# Fitting a nanobody to a HEAT repeat surface

How does a binder cover a helical surface where charged and greasy side chains lie side by side? This site on a HEAT repeat domain-containing protein from Pseudomonadota mixes acids, lysines and asparagines with leucines and aromatic rings. Burying nonpolar surface generally pays, but polar groups stripped of water need new partners.

The target sequence: MYNKFDTCISDFSHESEPGDYWYDCAILESTKILKQFDNNDWDLLLKQLNSKPVFWQKRLVECLDDLHNPYELEIILDLINTDDDDLFITCVDSLRFLNLSSLDNLKKDWLLSKIETLLGKASPPVKRILEGLIVKIN

The starting nanobody: QVQLVESGGGLVRTGGSLRLSCAASGSTLGSYTFKWYRQAPGLQREWIATIFSTGNPVYASSVEGRFTGSRENEETVYLYLNNLEPEDTAVYYCEVWLWFEKEYYWGQGTQVTVSS

Computed backbone of the complex, before any changes:
């Protein structure tokens, strides 16, 4: 199933905002493929994750919604350690809705510090997203 | 640099049990996610378990129900091998993902041999 997913989202991984067909149609098909992953597919995805282009990583995070499995949080935590501000904000947007009670204090401190550097230049919608995570981990 | 040490391997009879451990050491440590792999002679390395820092362990279907992973602390995990079969004979490796460094490290392995 991993190769099928990779093929499916690669077509939408050329830019930060891939347009209406992704958000209205293709994301649903990609999410259906993810729901068919076994644990070996998930392990392979985690192994390949950091070799993928940033827009591929962003499409993946956009597919991670209500999976109710341990991989959703682990993937978002892996990707949120990034220098790409757009990917970081995308990860924060997803992370603020997850159960973070087991997140260690060193990662919490890193996240809070990174958010602080972005708040001063954030647009109002982005600021709301960033502040949502602050409330969640304080 | 992080160093990994696997231990607890040995010779057991079919149906026996072992406890493997994996300890990590190094500077700038946070909570780790650990993985267990095994490699039998002449075969490719097989993923068998992940011990998440933030969630429940997950297992390959080949070992689910027989193997149990647990976290002792932020730097040590165990893998309990129960109802061992000769097909479980392999070198067992621990791998760690270092979140801050974005790097994988793994150890030298520990031999498990299951006699019939």
């Amino acid at each position: 199933m991993y190769n099928k997913f990779d093929t499916c989202i690669s077509d939408f991984s050329h830019e930060s905002e891939p347009g209406d067909y992704w958000y209205d149609c293709a994301i649903l098909e990609s999410t259906k493929i993810l729901k068919q992953f076994d644990n070996n597919d998930w392990d392979l995805l985690l192994k390949q994750l950091n070799s993928k282009p940033v827009f591929w990583q962003k499409r993946l995070v956009e597919c991670l919604d209500d999976l109710h499995n341990p991989y959703e949080l682990e993937i978002i935590l892996d990707l949120i350690n990034t220098d790409d501000d757009d990917l970081f904000i995308t990860c924060v947007d997803s992370l603020r809705f997850l159960n973070l009670s087991s997140l260690d204090n060193l990662k919490k401190d890193w996240l809070l510090s990174k958010i602080e550097t972005l708040l001063g230049k954030a647009s109002p919608p982005v600021k709301r997203i960033l502040e949502g995570l602050i409330v969640k981990i304080n | 640099q992080v160093q990994l040490v696997e231990s607890g391997g040995g010779l057991v009879r079919t149906g026996g049990s072992l406890r493997l451990s994996c300890a990590a050491s190094g500077s700038t440590l946070g909570s780790y996610t650990f993985k267990w792999y095994r490699q039998a002679p002449g075969l490719q390395r097989e993923w068998i378990a992940t011990i998440f820092s933030t969630g429940n362990p997950v297992y390959a279907s080949s070992v689910e129900g027989r193997f149990t992973g647990s976290r002792e602390n932020e730097e040590t995990v165990y893998l309990y091998l129960n109802n061992l079969e000769p097909e479980d004979t392999a070198v067992y490796y621990c791998e760690v993902w270092l979140w801050f460094e974005k790097e994988y490290y793994w150890g030298q392995g520990t031999q498990v041999t299951v006699s019939s």

Every structure and outcome here is a computed prediction, not a measurement. Numbering runs sequentially along each chain, without an antibody scheme. Each round makes one or more swaps in the template, the best design so far. CDR1, CDR2 and CDR3 are the nanobody's binding loops.

## 1. S53F

It seems that S53F, placed in the starting design, is favorable to predicted binding. In CDR2, Ser53 only grazes target Glu74 and Lys107, whereas Phe53 rests against target Leu77 and Ser102. The added nonpolar burial probably outweighs the contacts lost elsewhere, and binder Trp97 also gains a hydrogen bond to target Asp78. The swap enters the template.

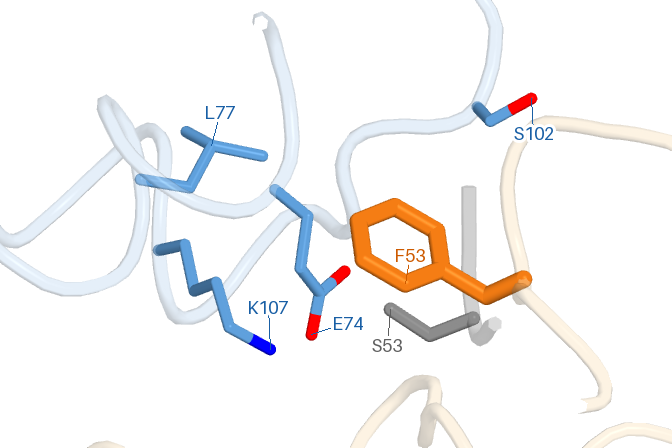
S53F, with the old side chain gray, the new one orange, and target Glu74, Leu77, Ser102 and Lys107 blue. Only one of the repeated predictions is pictured each time, with dashes for its possible hydrogen bonds; only those that persist from model to model count as bonds in the text.

## 2. F100L

The F100L form is predicted to grip the target far less tightly. Phe100, in CDR3, lies against target Leu106 and Trp110. With leucine, the binder cannot be placed reliably, which suggests that a smaller hydrophobe is no substitute for the ring.

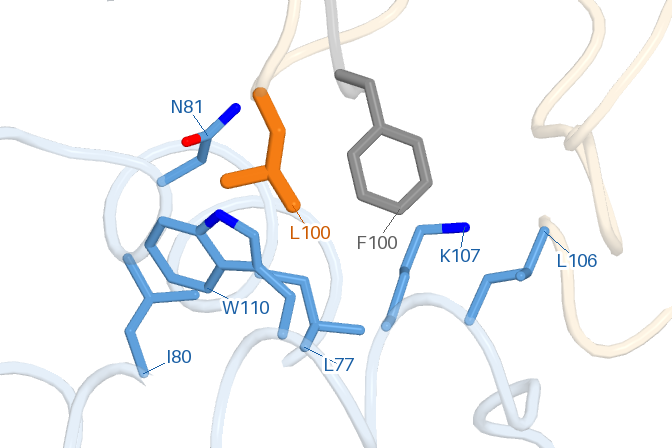
F100L, overlaid on the template's pose, near target Leu106, Lys107 and Trp110.

## 3. F52L

The F52L variant, set against the template, is a much weaker binder in the model. Like Phe52, the new CDR2 leucine touches target Pro70, Tyr71 and Glu74, but the nanobody shifts. Its framework Trp47 loses contact with target Asn40 and Asp43, and its Lys35 approaches the like-charged target Lys47. The ring may help set the docking angle.

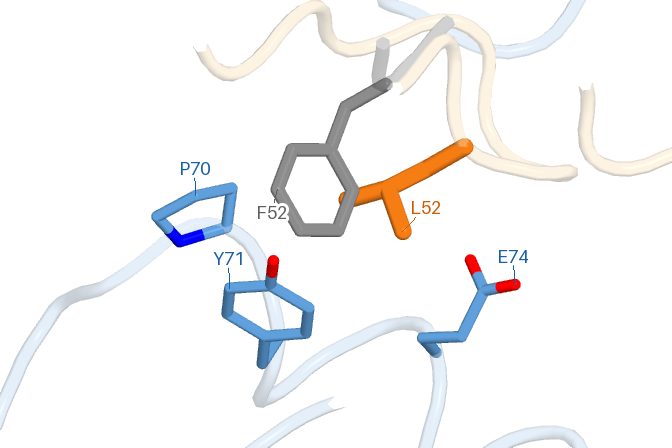
F52L beside target Pro70, Tyr71 and Glu74.

## 4. F52L+V58I

When it comes to F52L+V58I, predicted binding gets far worse. In CDR2, Ile58 keeps valine's contact with target Tyr71 and adds Asn39, while Leu52 loses Tyr71. Hydrogen bonds from binder Trp97 to target Asp78 and from binder Tyr104 to the target's Leu46 backbone disappear. V58I evidently fails to rescue F52L.

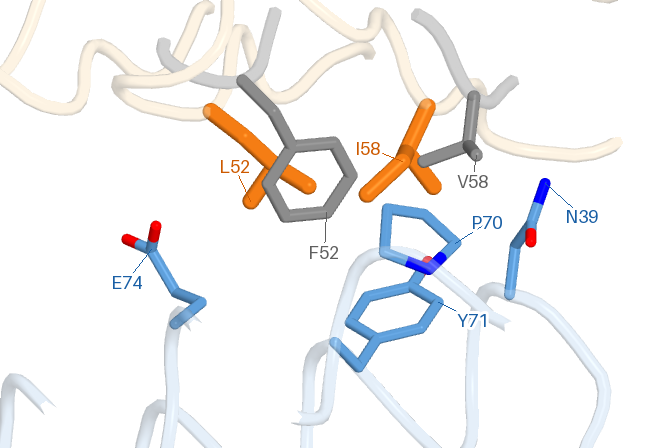
F52L+V58I with target Asn39, Pro70, Tyr71 and Glu74.

## 5. T28M+F100S

It seems that T28M+F100S is highly unfavorable to modelled binding, and no dependable complex emerges. Thr28, in CDR1, only brushes target Leu106, while binder Phe100 covers Leu106 and Trp110. Losing the ring is the likelier cause given round 2, although neither swap is tested alone.

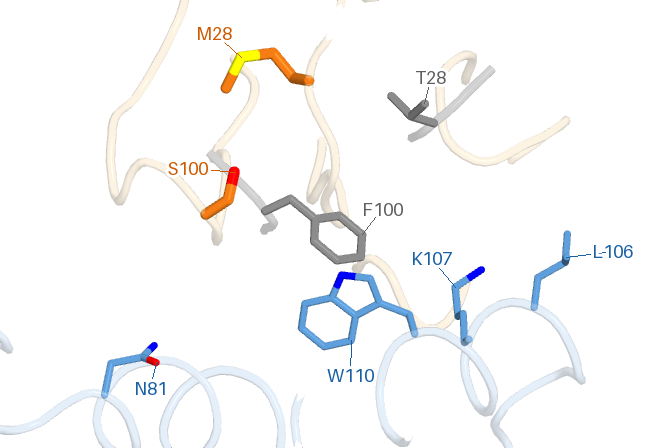
T28M+F100S with target Asn81, Leu106, Lys107 and Trp110.

## 6. F52I

The F52I form is expected to hold the target far more loosely. Binder Phe52's fit against target Pro70, Tyr71 and Glu74 gives way to an uncertain placement. Isoleucine is hydrophobic, but its branched shape probably cannot mimic a flat ring.

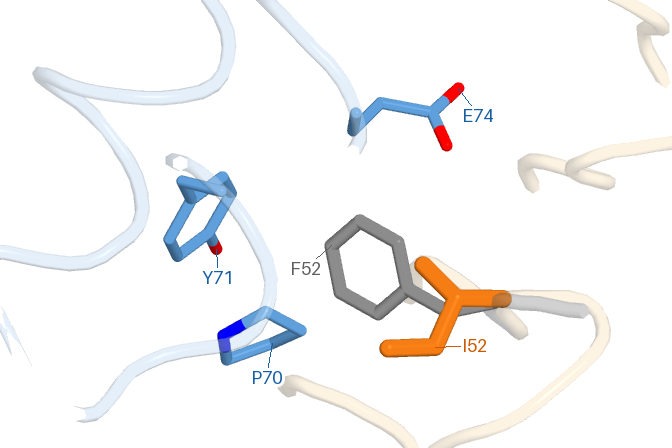
F52I, overlaid on the template's pose, beside target Pro70, Tyr71 and Glu74.

## 7. S31Y+F100L

The S31Y+F100L variant is a much weaker predicted binder than the template. In CDR1, position 31 trades backbone hydrogen bonds to target Asp104 and Lys107 for packing against them. Binder Leu100 makes a backbone hydrogen bond to target Asn81 but lacks phenylalanine's contacts with Leu106 and Trp110. F100L is already damaging alone, so the effect of S31Y remains unclear.

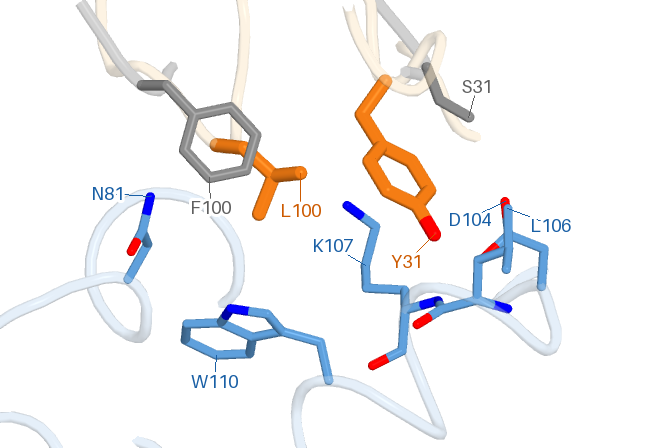
S31Y+F100L, with the template overlaid on the new pose, near target Asn81, Asp104, Leu106, Lys107 and Trp110.

## 8. K102Y

With K102Y, computed binding gets far worse. Lys102, in CDR3, lies along target Asn81 and hydrogen-bonds to its backbone. Tyrosine yields no trustworthy arrangement, perhaps because a rigid ring cannot follow the path of a flexible chain.

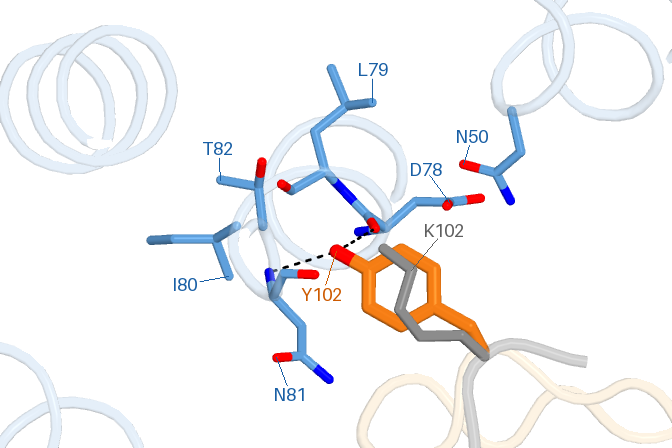
K102Y near target Asn50, Asp78 and Asn81.

## 9. Y104H

Placed in the template, Y104H seems strongly unfavorable to predicted binding. Tyr104, in CDR3, hydrogen-bonds to the backbone of target Leu46. The shorter histidine may lack the necessary reach or bulk, but its complex is too uncertain to tell.

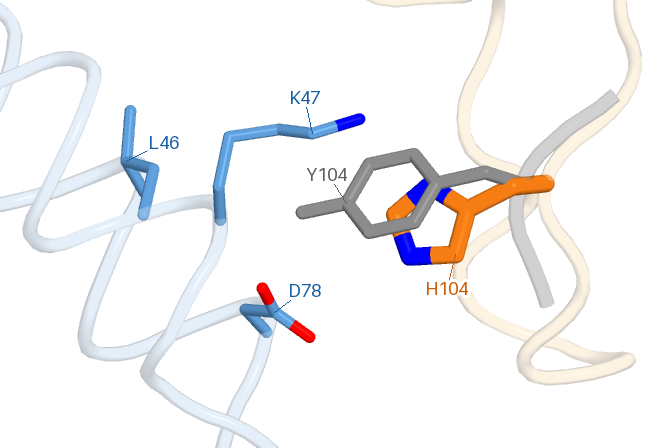
Y104H, overlaid on the template's pose, near target Leu46, Lys47 and Asp78.

## 10. F52M

The F52M form grips less tightly in the model, though the loss is milder than with leucine or isoleucine. Binder Met52 still meets target Pro70, Tyr71 and Glu74. Binder Lys102 gains a hydrogen bond to target Asn50, while binder Trp97 and Tyr104 lose theirs. Flexible methionine may partly imitate the ring's shape.

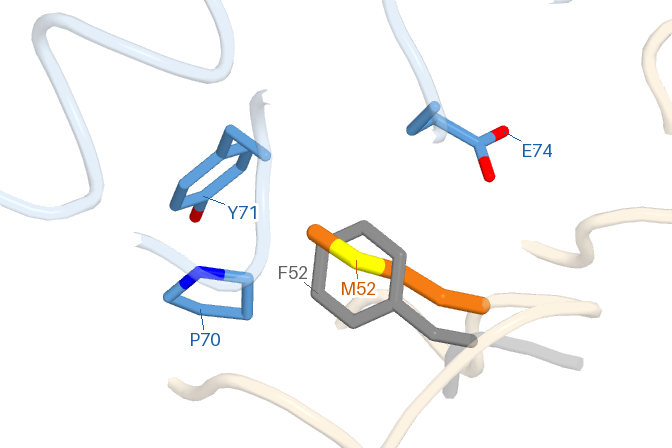
F52M beside target Pro70, Tyr71 and Glu74.

## 11. T50S

Set against the template, T50S is predicted to be a far weaker binder. Thr50, in CDR2, skims target Asp43, while serine makes no lasting contact, and binder Trp97 loses its hydrogen bond to target Asp78. These small changes do not explain so large a loss.

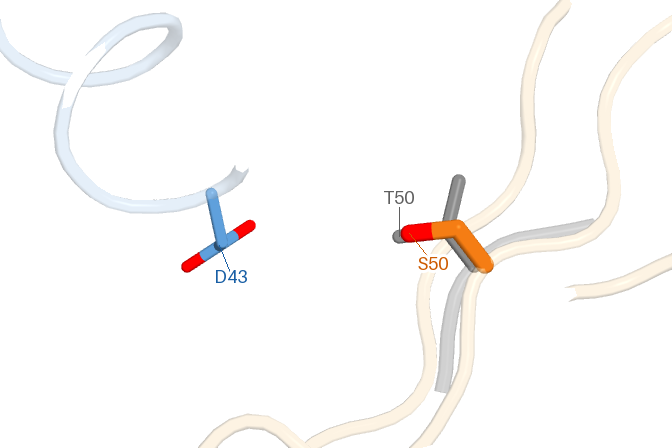
T50S near target Asp43.

## 12. F53M+Y59T

When it comes to F53M+Y59T, modelled binding gets much worse, with no reliable docking. Both CDR2 swaps remove rings: Phe53 contacts target Leu77 and Ser102, and Tyr59 makes a backbone hydrogen bond to target Asn39. Either swap, or both, could be responsible.

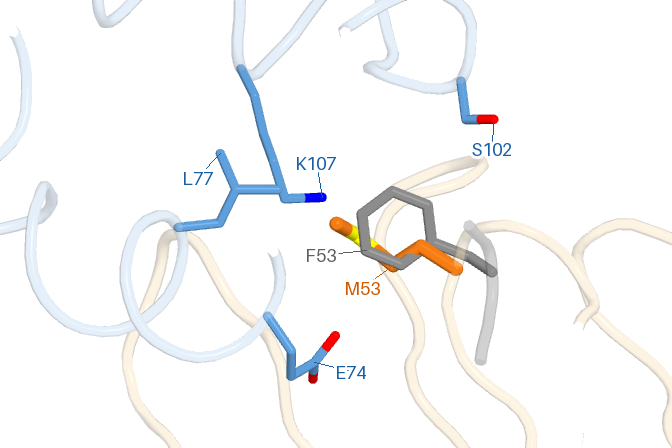
F53M, overlaid on the template's pose, near target Glu74, Leu77, Ser102 and Lys107.

## 13. L29F+N56E

It seems that L29F+N56E is favorable to predicted binding. In CDR1, Leu29 has no consistent partner, whereas Phe29 reaches target Leu106. In CDR2, Glu56 settles against target Pro70, which Asn56 only grazes. Both larger side chains plausibly extend the interface, so the credit cannot be divided. The pair joins S53F in the template.

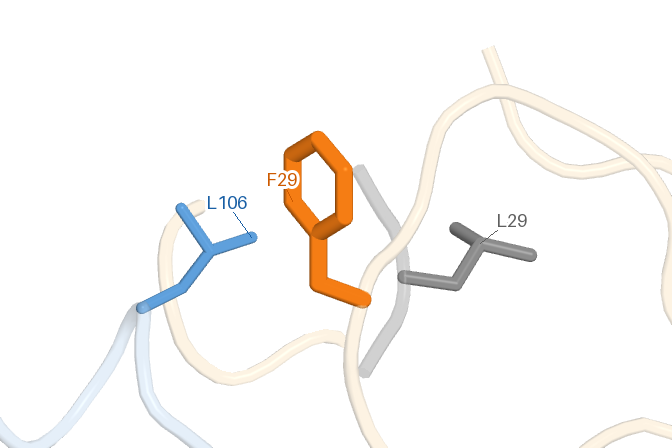
L29F near target Leu106, with the previous template overlaid on the new pose.

## 14. K35Y

The K35Y form is predicted to grip the target more tightly. Lys35, in CDR1, forms a salt bridge with target Asp43. Tyr35 instead leans on target Leu46 and hydrogen-bonds to Glu74, while binder Ser31 gains backbone hydrogen bonds to target Asp104 and Lys107. A ring with a polar tip appears to suit this mixed patch better than a charge does. The swap is kept.

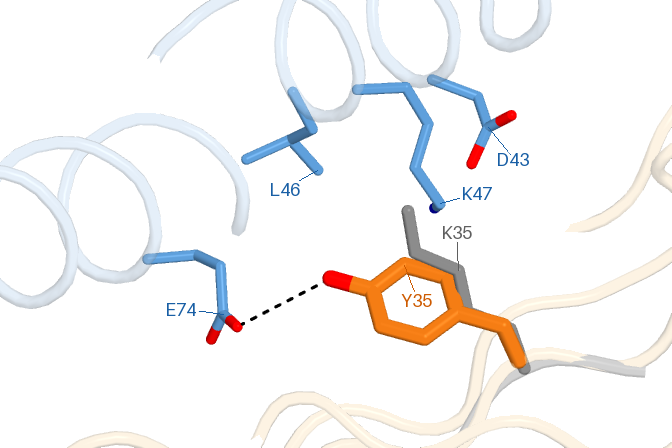
K35Y among target Asp43, Leu46, Lys47 and Glu74.

## 15. F52Y

The F52Y variant, set against the new template, is computed to be a much weaker binder. Binder Tyr52 keeps target Tyr71 and Glu74 but exchanges Pro70 for Leu46. Despite new contacts elsewhere, binder Thr33 and Tyr35 lose their hydrogen bonds to target Glu74. The added hydroxyl probably repositions the ring and upsets this network.

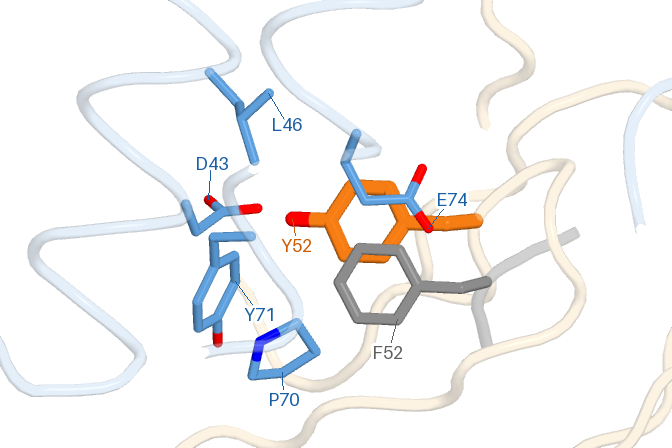
F52Y among target Asp43, Leu46, Pro70, Tyr71 and Glu74.

## 16. F29I

With F29I, predicted binding stays about where it is. In the current template, binder Phe29 only brushes target Leu106, and isoleucine does likewise. So light a contact apparently needs no ring. The template keeps Phe29.

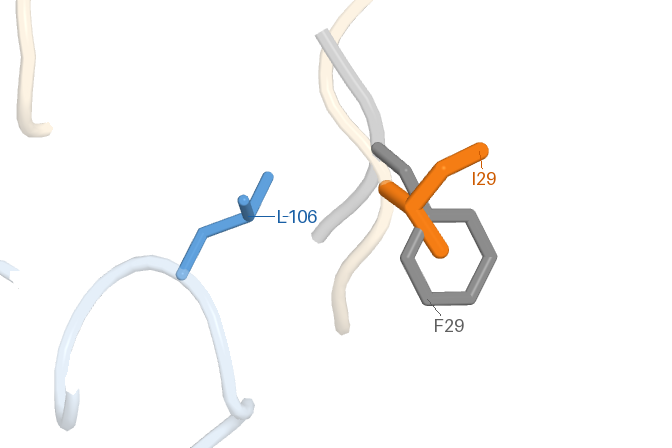
F29I near target Leu106.

## 17. K102R

It seems that K102R is largely inconsequential for modelled binding. Binder Arg102 preserves lysine's packing on target Asn81 and the hydrogen bond to its backbone. It adds a hydrogen bond to target Asn50, while binder Ser31 loses its bond to target Asp104. Either long, positive side chain appears to serve, and Lys102 stays.

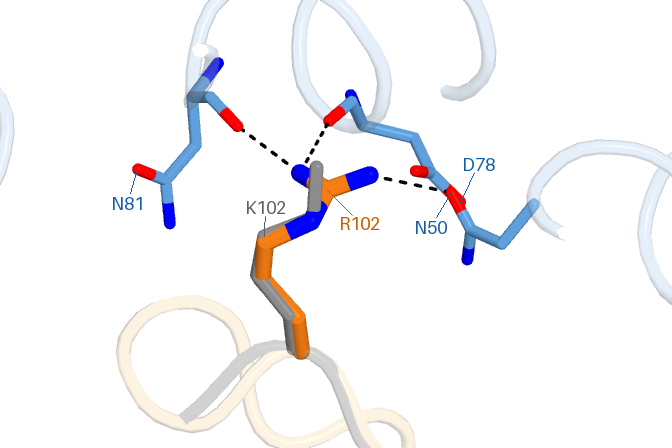
K102R near target Asn50, Asp78 and Asn81.

## What the target wants

The best design carries L29F+K35Y+S53F+N56E and is predicted to bind far better than the starting nanobody.

Its sequence: QVQLVESGGGLVRTGGSLRLSCAASGSTFGSYTFYWYRQAPGLQREWIATIFFTGEPVYASSVEGRFTGSRENEETVYLYLNNLEPEDTAVYYCEVWLWFEKEYYWGQGTQVTVSS

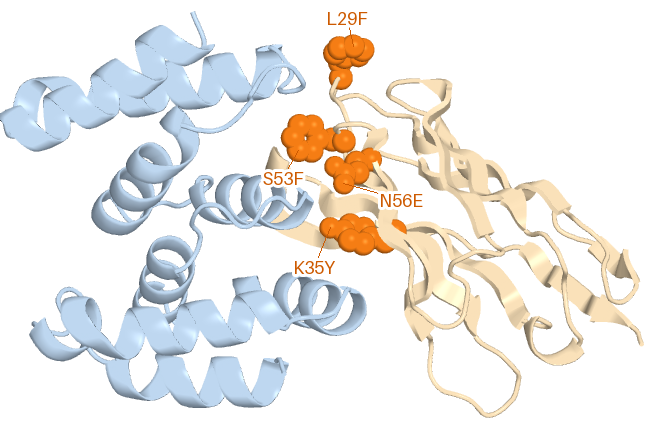
The final complex, with the target pale blue, the binder pale orange, and side chains changed from the start as orange spheres.

The predictions favor aromatic rings over the target's nonpolar patches: binder Phe52 on target Pro70 and Tyr71, Phe53 on Leu73 and Leu77, and Phe100 on Leu106 and Trp110. Around target Glu74, they favor neutral hydrogen-bond donors, supplied by binder Tyr35 alongside Thr33. Binder position 102 suits lysine or arginine reaching target Asn81. Position 29 accepts phenylalanine or isoleucine, while Glu56 is supported only as part of a pair.

Binder Tyr37 and Glu95 engage target Lys47, Trp47 meets target Asp43, and Trp97 and Trp99 cover target Asp78 and Asn81, though no round varies these positions.

The predictions argue against replacing binder Phe52, even with tyrosine, against shrinking Phe100, Thr50 or Tyr104, and against tyrosine at 102. On this surface, even swaps that look conservative can carry a large predicted cost.